Biochemist: We have an antibody Fv and its target, a PepSY domain-containing protein from the Rhizobium/Agrobacterium group.

The target is MVRPQVLDGVKSGRYRSLREVLANVNMPEGSRLIDVDLRHMTGGDFYLLTIKDVSGRFRTLKVDARTGKPP

The starting design is VH: EVQLVESGGGLVQPGGSLRLSCAASGFTFSSYAMTWVRQAPGKGLEWVSYINSGGSKIYYADSVKGRFTISRDNSKNTLYLQMNSLRAEDTAVYYCARLTKSYYGESIDVWGQGTLVTVSS VL: DIQMTQSPSSLSASVGDRVTITCQASQDIFGMLNWYQQKPGKAPKLLIYDTDTLHTGVPSRFSGSGSGTDFTFTISSLQPEDIATYYCQQDLNFRITFGQGTKVEIK

Here is the predicted structure of the unmutated complex.
Amino acid sequence: MVRPQVLDGVKSGRYRSLREVLANVNMPEGSRLIDVDLRHMTGGDFYLLTIKDVSGRFRTLKVDARTGKPP
Amino acid sequence: EVQLVESGGGLVQPGGSLRLSCAASGFTFSSYAMTWVRQAPGKGLEWVSYINSGGSKIYYADSVKGRFTISRDNSKNTLYLQMNSLRAEDTAVYYCARLTKSYYGESIDVWGQGTLVTVSS
Amino acid sequence: DIQMTQSPSSLSASVGDRVTITCQASQDIFGMLNWYQQKPGKAPKLLIYDTDTLHTGVPSRFSGSGSGTDFTFTISSLQPEDIATYYCQQDLNFRITFGQGTKVEIK
């Protein structure tokens, strides 16, 4: 949980906001967001978005936090 | 048909150099990240290097860092691996491979046939 | 680095048998796990990505499951053409790592 880091990065313009990211990700219809984590990995900073689809299956999406796009 | 074709393998002495090439066809090469994966005789798969679609992000396995250089020429649809200071443990089949572009990760969905590099006295 | 431990290293089974291979990651990889098939003398090919999603054209007898650090690959009814070595692979970060491989043979 890095909520202060995320808030600071979004406010400074370093990271795309979660609203911006969710608008672009085009999640499968009926999916809902369960969790968001920010990871500092070799190669950049990534949001890990946990979603639950209509069948009840959990999947994790990896989003470049700086661009809002796939890695 | 999507294809990756490696070339440039061969026999080389320790301390020598080789340059591998990988010709891509059947897809928009400039849109995909690429990787090299090697396999020593009788052994498993070992990741070697990564380059993103534009060439601005490049990463290496620790075993080859400082000796190998990955590059790409998007105008020629070609991926390269320059291998310097070769050692016996670099003996392997080298595969050129394409990474998927997805929020679900970067799996390897296309592999070349491989080219053999043998490093021996 | 994220280590991937695959077991068994080899197995022998009869045509029609259910075959199960396991793969354990050294840390949570959030389901970012792929399975590859490599037939003797050939390049690997992708079978399953994102834990349980079959790649296009892969027969339904292949399946995957798991979460966290523990993953399973299953062939529901082994066929002669399934003689191969199978690898798991994580792609949580760009430093890709593979399991050691499992060689599957027919009795």
């Amino acid at each position: 949980m890095v909520r202060p880091q995320v808030l600071d990065g979004v406010k400074s313009g370093r990271y795309r906001s979660l609203r911006e990211v969710l608008a672009n990700v085009n999640m499968p219809e009926g999916s809902r967001l369960i969790d968001v984590d920010l990871r500092h990995m070799t190669g950049g900073d990534f949001y890990l978005l946990t979603i639950k689809d209509v069948s009840g299956r959990f999947r994790t999406l990896k989003v470049d936090a700086r661009t809002g796009k796939p890695p | 048909e999507v294809q990756l074709v490696e070339s440039g393998g061969g026999l080389v002495q320790p301390g020598g150099s080789l340059r591998l090439s990988c010709a891509a066809s059947g897809f928009t090469f400039s849109s995909y990240a690429m990787t090299w994966v090697r396999q020593a005789p009788g052994k498993g798969l070992e990741w070697v290097s990564y380059i993103n679609s534009g060439g601005s992000k490049i990463y290496y396995a620790d075993s080859v860092k400082g000796r190998f250089t990955i590059s790409r020429d998007n105008s020629k649809n070609t991926l390269y691996l320059q291998m310097n200071s070769l050692r016996a443990e670099d003996t392997a089949v080298y595969y050129c491979a394409r990474l998927t572009k997805s929020y679900y990760g970067e799996s390897i969905d296309v592999w070349g046939q491989g080219t053999l590099v043998t490093v021996s006295s | 680095d994220i280590q991937m431990t695959q077991s068994p290293s080899s197995l022998s089974a009869s045509v029609g048998d259910r075959v199960t291979i396991t793969c354990q990651a050294s840390q949570d990889i959030f389901g970012m796990l792929n399975w590859y098939q490599q037939k003797p003398g050939k390049a690997p090919k992708l079978l399953i990505y994102d834990t349980d999603t079959l790649h296009t054209g892969v027969p339904s007898r292949f399946s995957g499951s798991g979460s966290g650090t523990d993953f399973t690959f299953t062939i529901s009814s082994l066929q002669p053409e399934d003689i191969a070595t199978y690898y798991c692979q994580q792609d949580l970060n760009f430093r890709i790592t593979f399991g050691q491989g499992t060689k599957v043979e027919i009795k």

How does it sit?

Structural biologist: It has no reliable placement, so its contacts are unknown. Every structure and binding effect here is a computed estimate, not a measurement. Antibody residues are marked VH or VL, the rest belong to the target, and numbering runs sequentially along each chain. Each candidate is built on and compared with the best design so far, the reference.

Biochemist: What happens to binding with VH Tyr59Asn, in CDR-H2?

Structural biologist: Predicted binding deteriorates. A small amide replaces the ring, but there is no dependable pose to explain the loss.

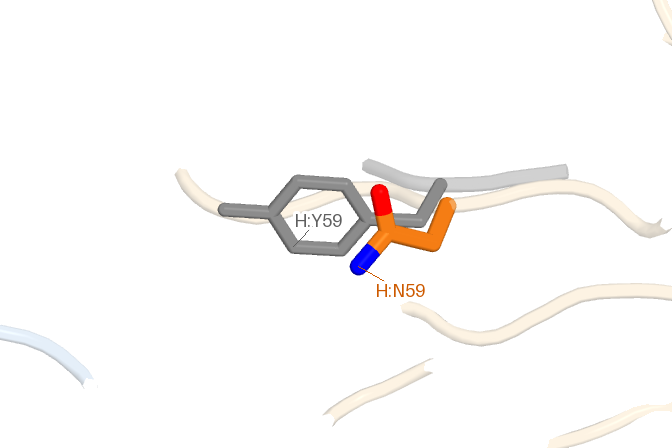
VH Tyr59Asn, old side chain gray and new orange, with no target residue, otherwise blue, near enough to draw. Only one of the repeated predictions is pictured each time, with dashes for its possible hydrogen bonds; the text counts only contacts that most of the models share.

Biochemist: Before I order VL Phe30Trp with VL Phe94Trp, in CDR-L1 and CDR-L3, do they hurt?

Structural biologist: Yes, binding is expected to suffer. With both rings enlarged, the placement stays uncertain.

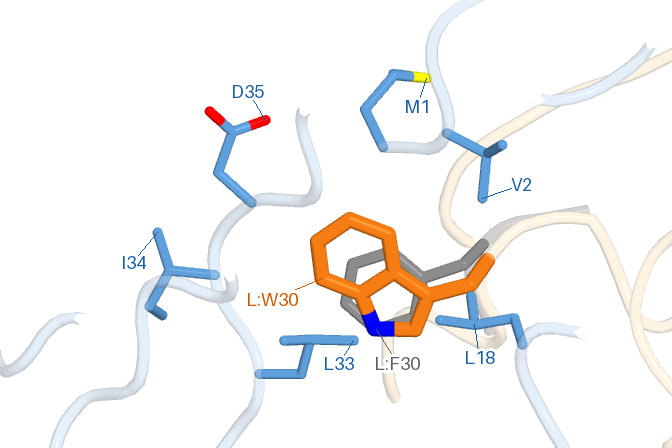
VL Phe30Trp with target Leu18, Leu33 and Ile34.

Biochemist: How does VL Met32Leu, in CDR-L1, affect the favourability of binding?

Structural biologist: It goes down in the prediction. Leucine is branched and less flexible, but no trustworthy contacts show whether that matters.

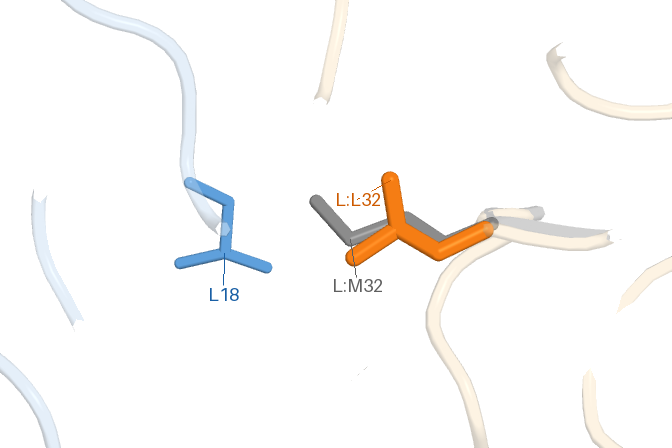
VL Met32Leu beside target Leu18.

Biochemist: Would VH Tyr103Ser with VH Tyr104Gly, in CDR-H3, compromise the hold?

Structural biologist: Yes, the modelled hold weakens. The loop loses two aromatic surfaces, and the pose remains unresolved.

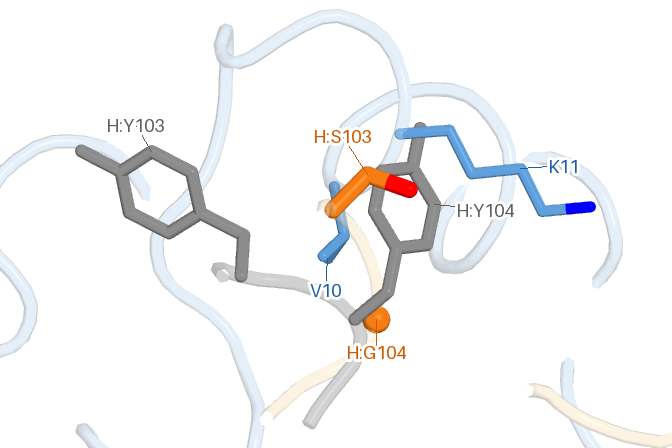
VH Tyr103Ser and VH Tyr104Gly with target Val10 and Lys11.

Biochemist: What does VL Asp52Glu do in CDR-L2?

Structural biologist: Computed binding worsens. The same charge reaches one carbon farther, with no settled interface to interpret.

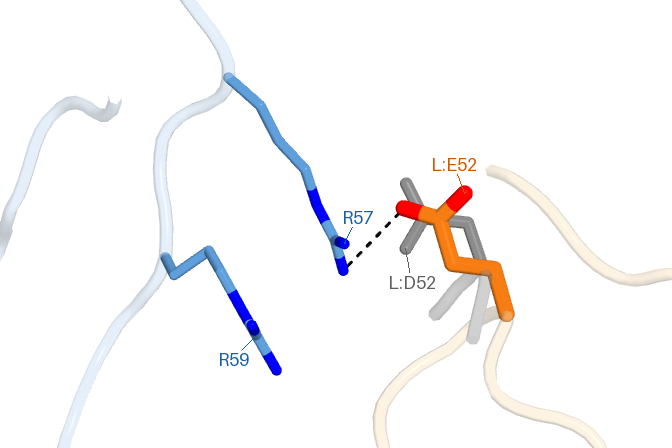
VL Asp52Glu with target Arg57 and Arg59.

Biochemist: Is there any harm in VH Ser102Asp with VH Tyr103Arg?

Structural biologist: Yes, predicted binding suffers. Adjacent opposite charges in CDR-H3 leave the placement in doubt.

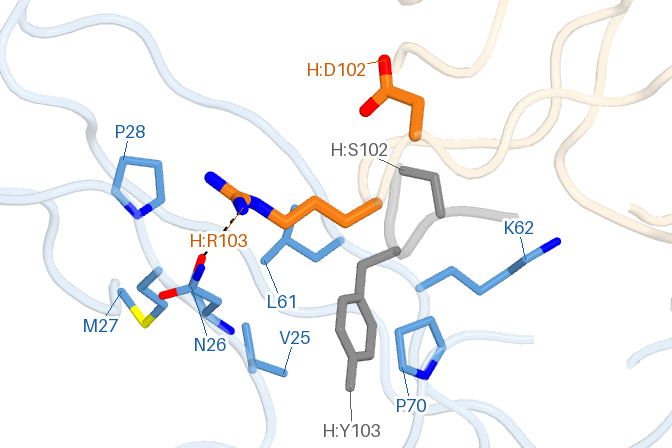
VH Ser102Asp and VH Tyr103Arg with target Val25, Leu61 and Pro70.

Biochemist: How does favourability respond to VH Tyr103Phe alone?

Structural biologist: It is computed to fall. Only a hydroxyl is removed, and the uncertain pose offers no explanation.

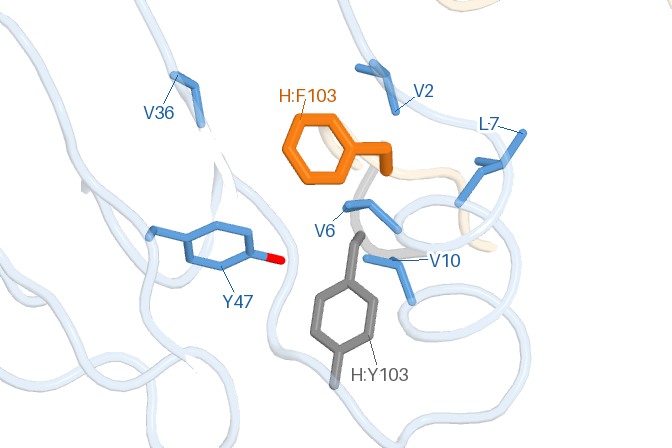
VH Tyr103Phe with target Val6, Leu7 and Tyr47.

Biochemist: Would VH Tyr104Lys with VL Met32Glu loosen the hold?

Structural biologist: That is the prediction. Two largely nonpolar side chains become charged, and no convincing pose emerges.

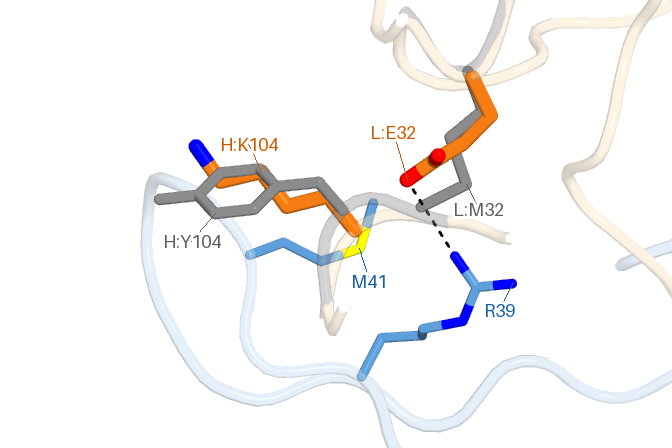
VH Tyr104Lys and VL Met32Glu with target Arg39 and Met41.

Biochemist: What happens with VH Tyr104Gly plus VL Asn93Met, in CDR-L3?

Structural biologist: Expected binding deteriorates, again without interpretable contacts. The starting design remains the reference.

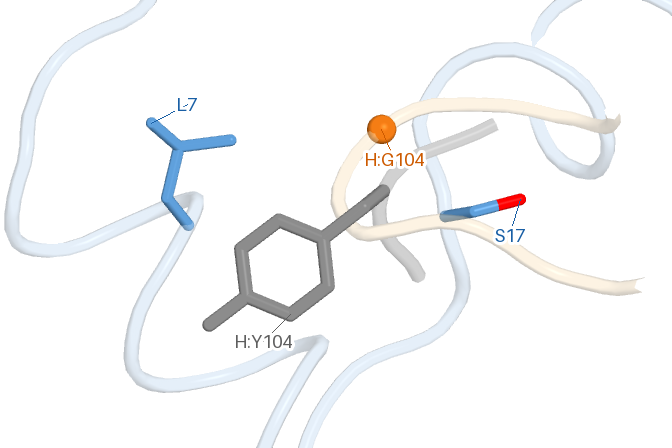
VH Tyr104Gly with target Leu7 and Ser17.

Biochemist: Before I order VL Phe94Leu, does it hurt?

Structural biologist: No, it helps predicted binding greatly and becomes the reference. The Fv now has a well-defined pose, with VL Leu94 against the target loop at Thr42 and Gly43. A smaller hydrophobic side chain may fit there more easily than a rigid ring.

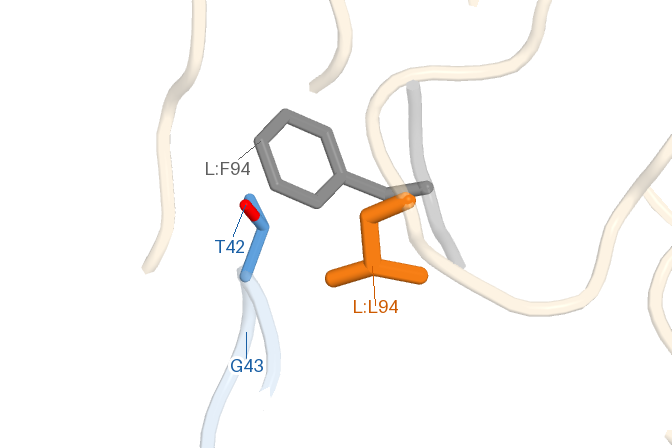
VL Phe94Leu with target Thr42 and Gly43.

Biochemist: VL Thr53, in CDR-L2, only grazes Arg59. How does VL Thr53Leu affect favourability?

Structural biologist: It goes up in the prediction, so the substitution is kept. Leucine rests against Arg59, and VL Asp50 gains a backbone hydrogen bond to that strand residue. The larger nonpolar side chain probably covers the arginine's hydrocarbon stem.

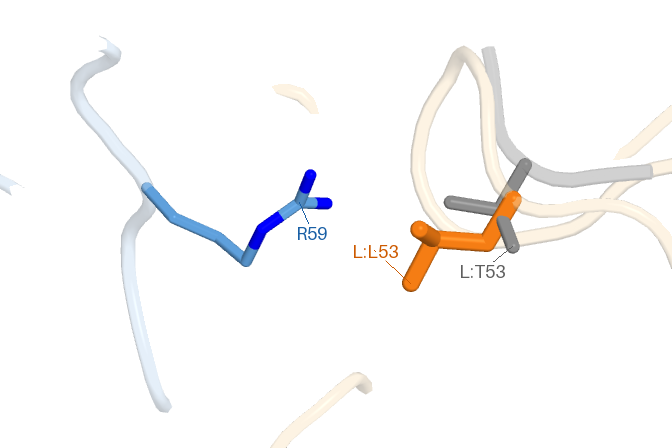
VL Thr53Leu beside target Arg59.

Biochemist: VH Tyr104 lies against Arg59 and Leu61, and VL Leu94 against Thr42 and Gly43. Would VH Tyr104Glu with VL Leu94Asn compromise the hold?

Structural biologist: Yes, the predicted hold weakens severely, and the pose is no longer reliable. Making two packing residues strongly polar plausibly costs hydrophobic burial, though their shares cannot be separated.

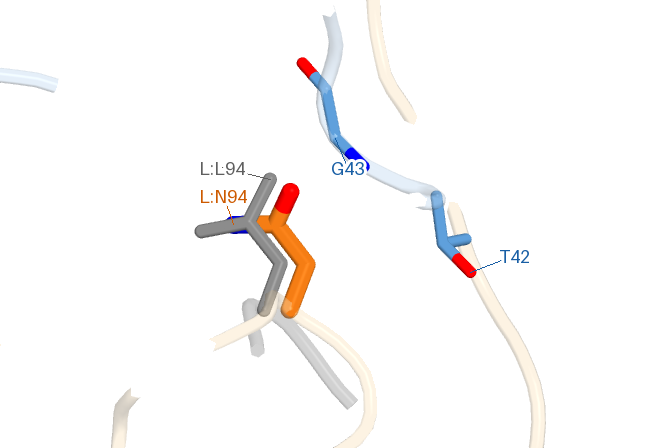
VL Leu94Asn with target Thr42 and Gly43.

Biochemist: VH Tyr59 touches Thr42 and Gly43, hydrogen bonding to the latter's backbone, while VL Asp91 in CDR-L3 just brushes Lys62. What happens with VH Tyr59Leu and VL Asp91Ser?

Structural biologist: Predicted binding improves, and both carry forward. VH Leu59 keeps the packing without the hydrogen bond, and VL Ser91 makes a backbone hydrogen bond to Lys62. VH Glu106 gains a salt bridge to Lys62, VH Lys57 meets Gly43 and VL Met32 meets Leu61, although VL Leu94 leaves Thr42. Removing the aspartate may free the lysine to pair with the glutamate, but either substitution could be responsible.

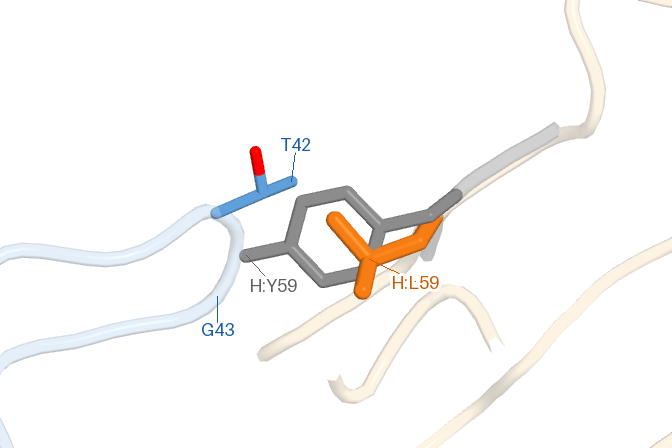
VH Tyr59Leu with target Thr42 and Gly43.

Biochemist: VL Asp50 has a salt bridge and backbone hydrogen bond to Arg59, and VL Leu94 now contacts Gly43 and Phe46. Does VL Asp50Lys with VL Leu94Tyr hurt?

Structural biologist: Yes, computed binding suffers badly and the placement becomes uncertain. Lysine probably repels Arg59, and tyrosine may crowd the target loop, but neither effect is isolated.

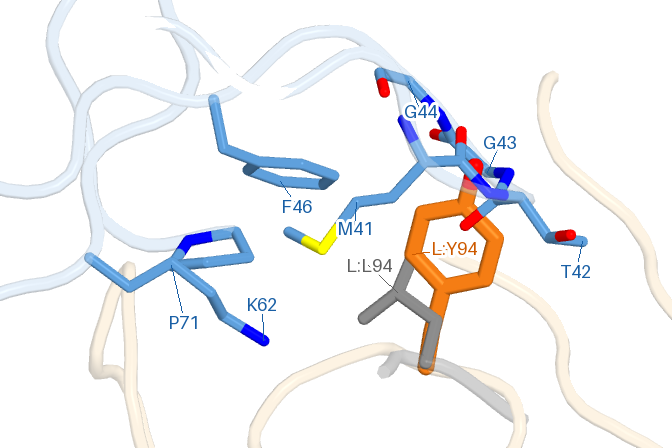
VL Leu94Tyr, laid onto the reference pose, with target Gly43, Phe46 and Pro71.

Biochemist: VH Ser102 skims Pro70 and Pro71. VH Tyr103 nestles among Val25, Leu61, Val63, Lys69 and Pro70, bonding backbone to backbone with Lys62. How do VH Ser102Asn and VH Tyr103Phe affect favourability?

Structural biologist: It is predicted to rise, making this the reference. VH Asn102 still hardly reaches the prolines. VH Phe103 keeps the tyrosine's contacts and adds Asn24, while VL Met32 loses Leu61. This mostly nonpolar patch may prefer a ring without a hydroxyl. Yet phenylalanine alone fares worse in the starting design, so any benefit may depend on the established pose or on its new neighbour.

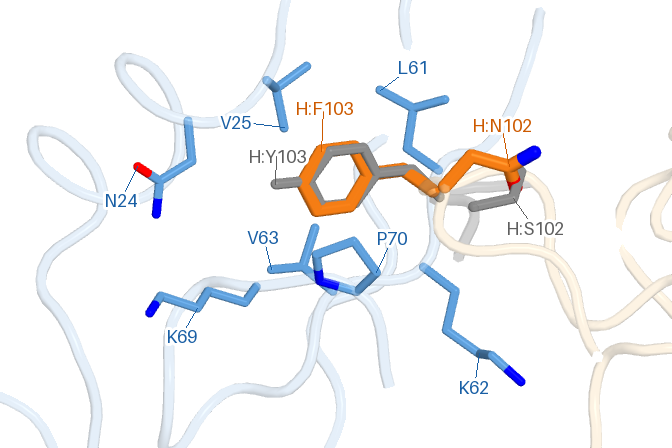
VH Ser102Asn and VH Tyr103Phe with target Asn24, Val25, Leu61 and Pro70.

Biochemist: VH Gly105, in CDR-H3, lightly touches Lys62. Would VH Gly105Thr compromise the hold?

Structural biologist: Yes, the modelled hold weakens sharply. Threonine makes no consistent target contact, so contacts explain little. Glycine may allow a loop conformation that positions the neighbouring rings and VH Glu106.

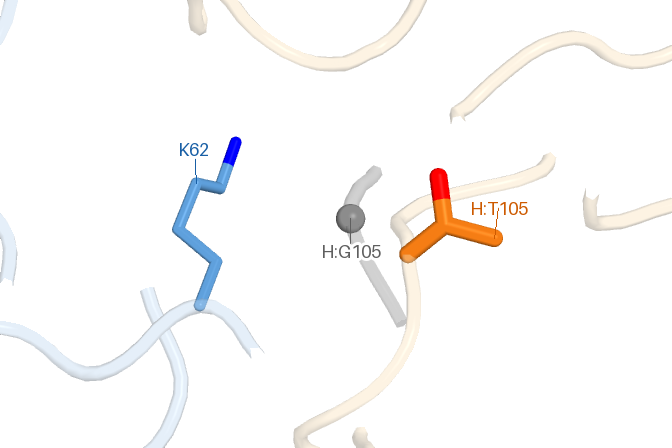
VH Gly105Thr with target Lys62.

Biochemist: VL Leu94 sits on Gly43 and Phe46, and VL Arg95 on Thr42. What happens with VL Leu94Tyr and VL Arg95His?

Structural biologist: Predicted binding deteriorates. Both keep their partners and the tyrosine adds Pro71, so the contacts do not account for it. The ring may fit awkwardly, or the arginine may be missed.

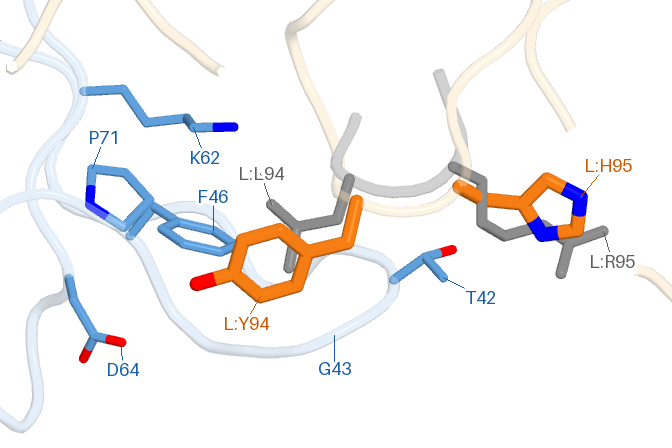
VL Leu94Tyr and VL Arg95His with target Thr42, Gly43, Phe46 and Pro71.

Biochemist: VH Phe103 fills the patch around Val25, Leu61 and Val63. Before I order VH Phe103Ile, does it hurt?

Structural biologist: Yes, binding is expected to suffer. Isoleucine retains Val25, Leu61, Pro70 and the backbone bond to Lys62, but loses Asn24, Val63 and Lys69. VH Glu106 picks up Pro71, which apparently cannot make up for the ring's broader reach.

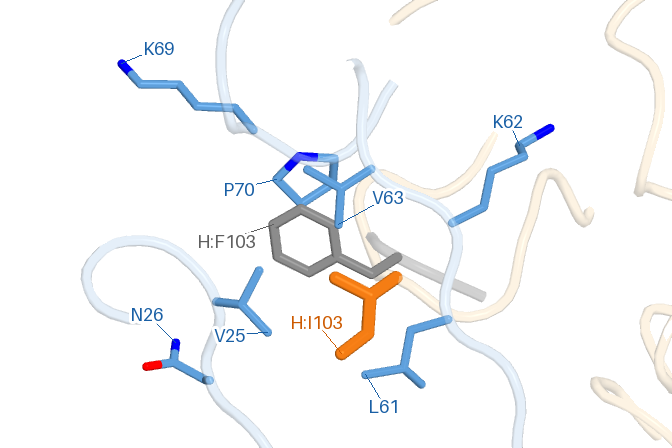
VH Phe103Ile with target Val25, Leu61, Val63 and Pro70.

Biochemist: Which design comes out best?

Structural biologist: The one combining VH Tyr59Leu, VH Ser102Asn and VH Tyr103Phe with VL Thr53Leu, VL Asp91Ser and VL Phe94Leu. It is predicted to bind far better than the start, with a confidently modelled interface.

Its sequence is VH: EVQLVESGGGLVQPGGSLRLSCAASGFTFSSYAMTWVRQAPGKGLEWVSYINSGGSKILYADSVKGRFTISRDNSKNTLYLQMNSLRAEDTAVYYCARLTKNFYGESIDVWGQGTLVTVSS VL: DIQMTQSPSSLSASVGDRVTITCQASQDIFGMLNWYQQKPGKAPKLLIYDTDLLHTGVPSRFSGSGSGTDFTFTISSLQPEDIATYYCQQSLNLRITFGQGTKVEIK

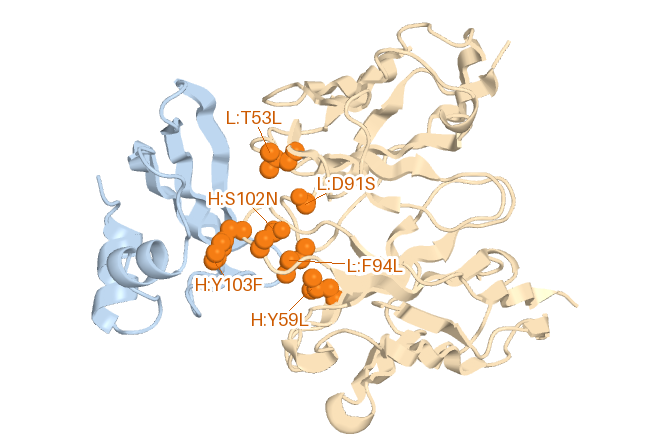
The final complex, target pale blue and binder pale orange, with side chains that differ from the start as orange spheres.

Biochemist: So what does this target want from a binder?

Structural biologist: The predictions favour pairing with the strand around Arg59 and Lys62 while covering the nonpolar surfaces nearby. An aromatic ring at VH 103 spans the Val25, Leu61 and Val63 patch, with VH Tyr104 alongside and glycine at VH 105. Acidic side chains meet the strand's positive charges: VL Asp50 and VL Asp52 pair with Arg59, VL Asp52 also with Arg57, and VH Glu106 with Lys62, which makes further hydrogen bonds to VL Ser91 and VL Leu92. VH Lys57 pairs with Asp64.

They also favour leucines at VL 94 and VH 59 against the Gly43 loop, and at VL 53 against Arg59, while VL Phe30 and VL Leu92 cover Leu48. They disfavour threonine at VH 105 and isoleucine at VH 103. With less certainty, since these come from paired substitutions, they argue against a positive charge at VL 50, a charged residue at VH 104, and asparagine or tyrosine at VL 94.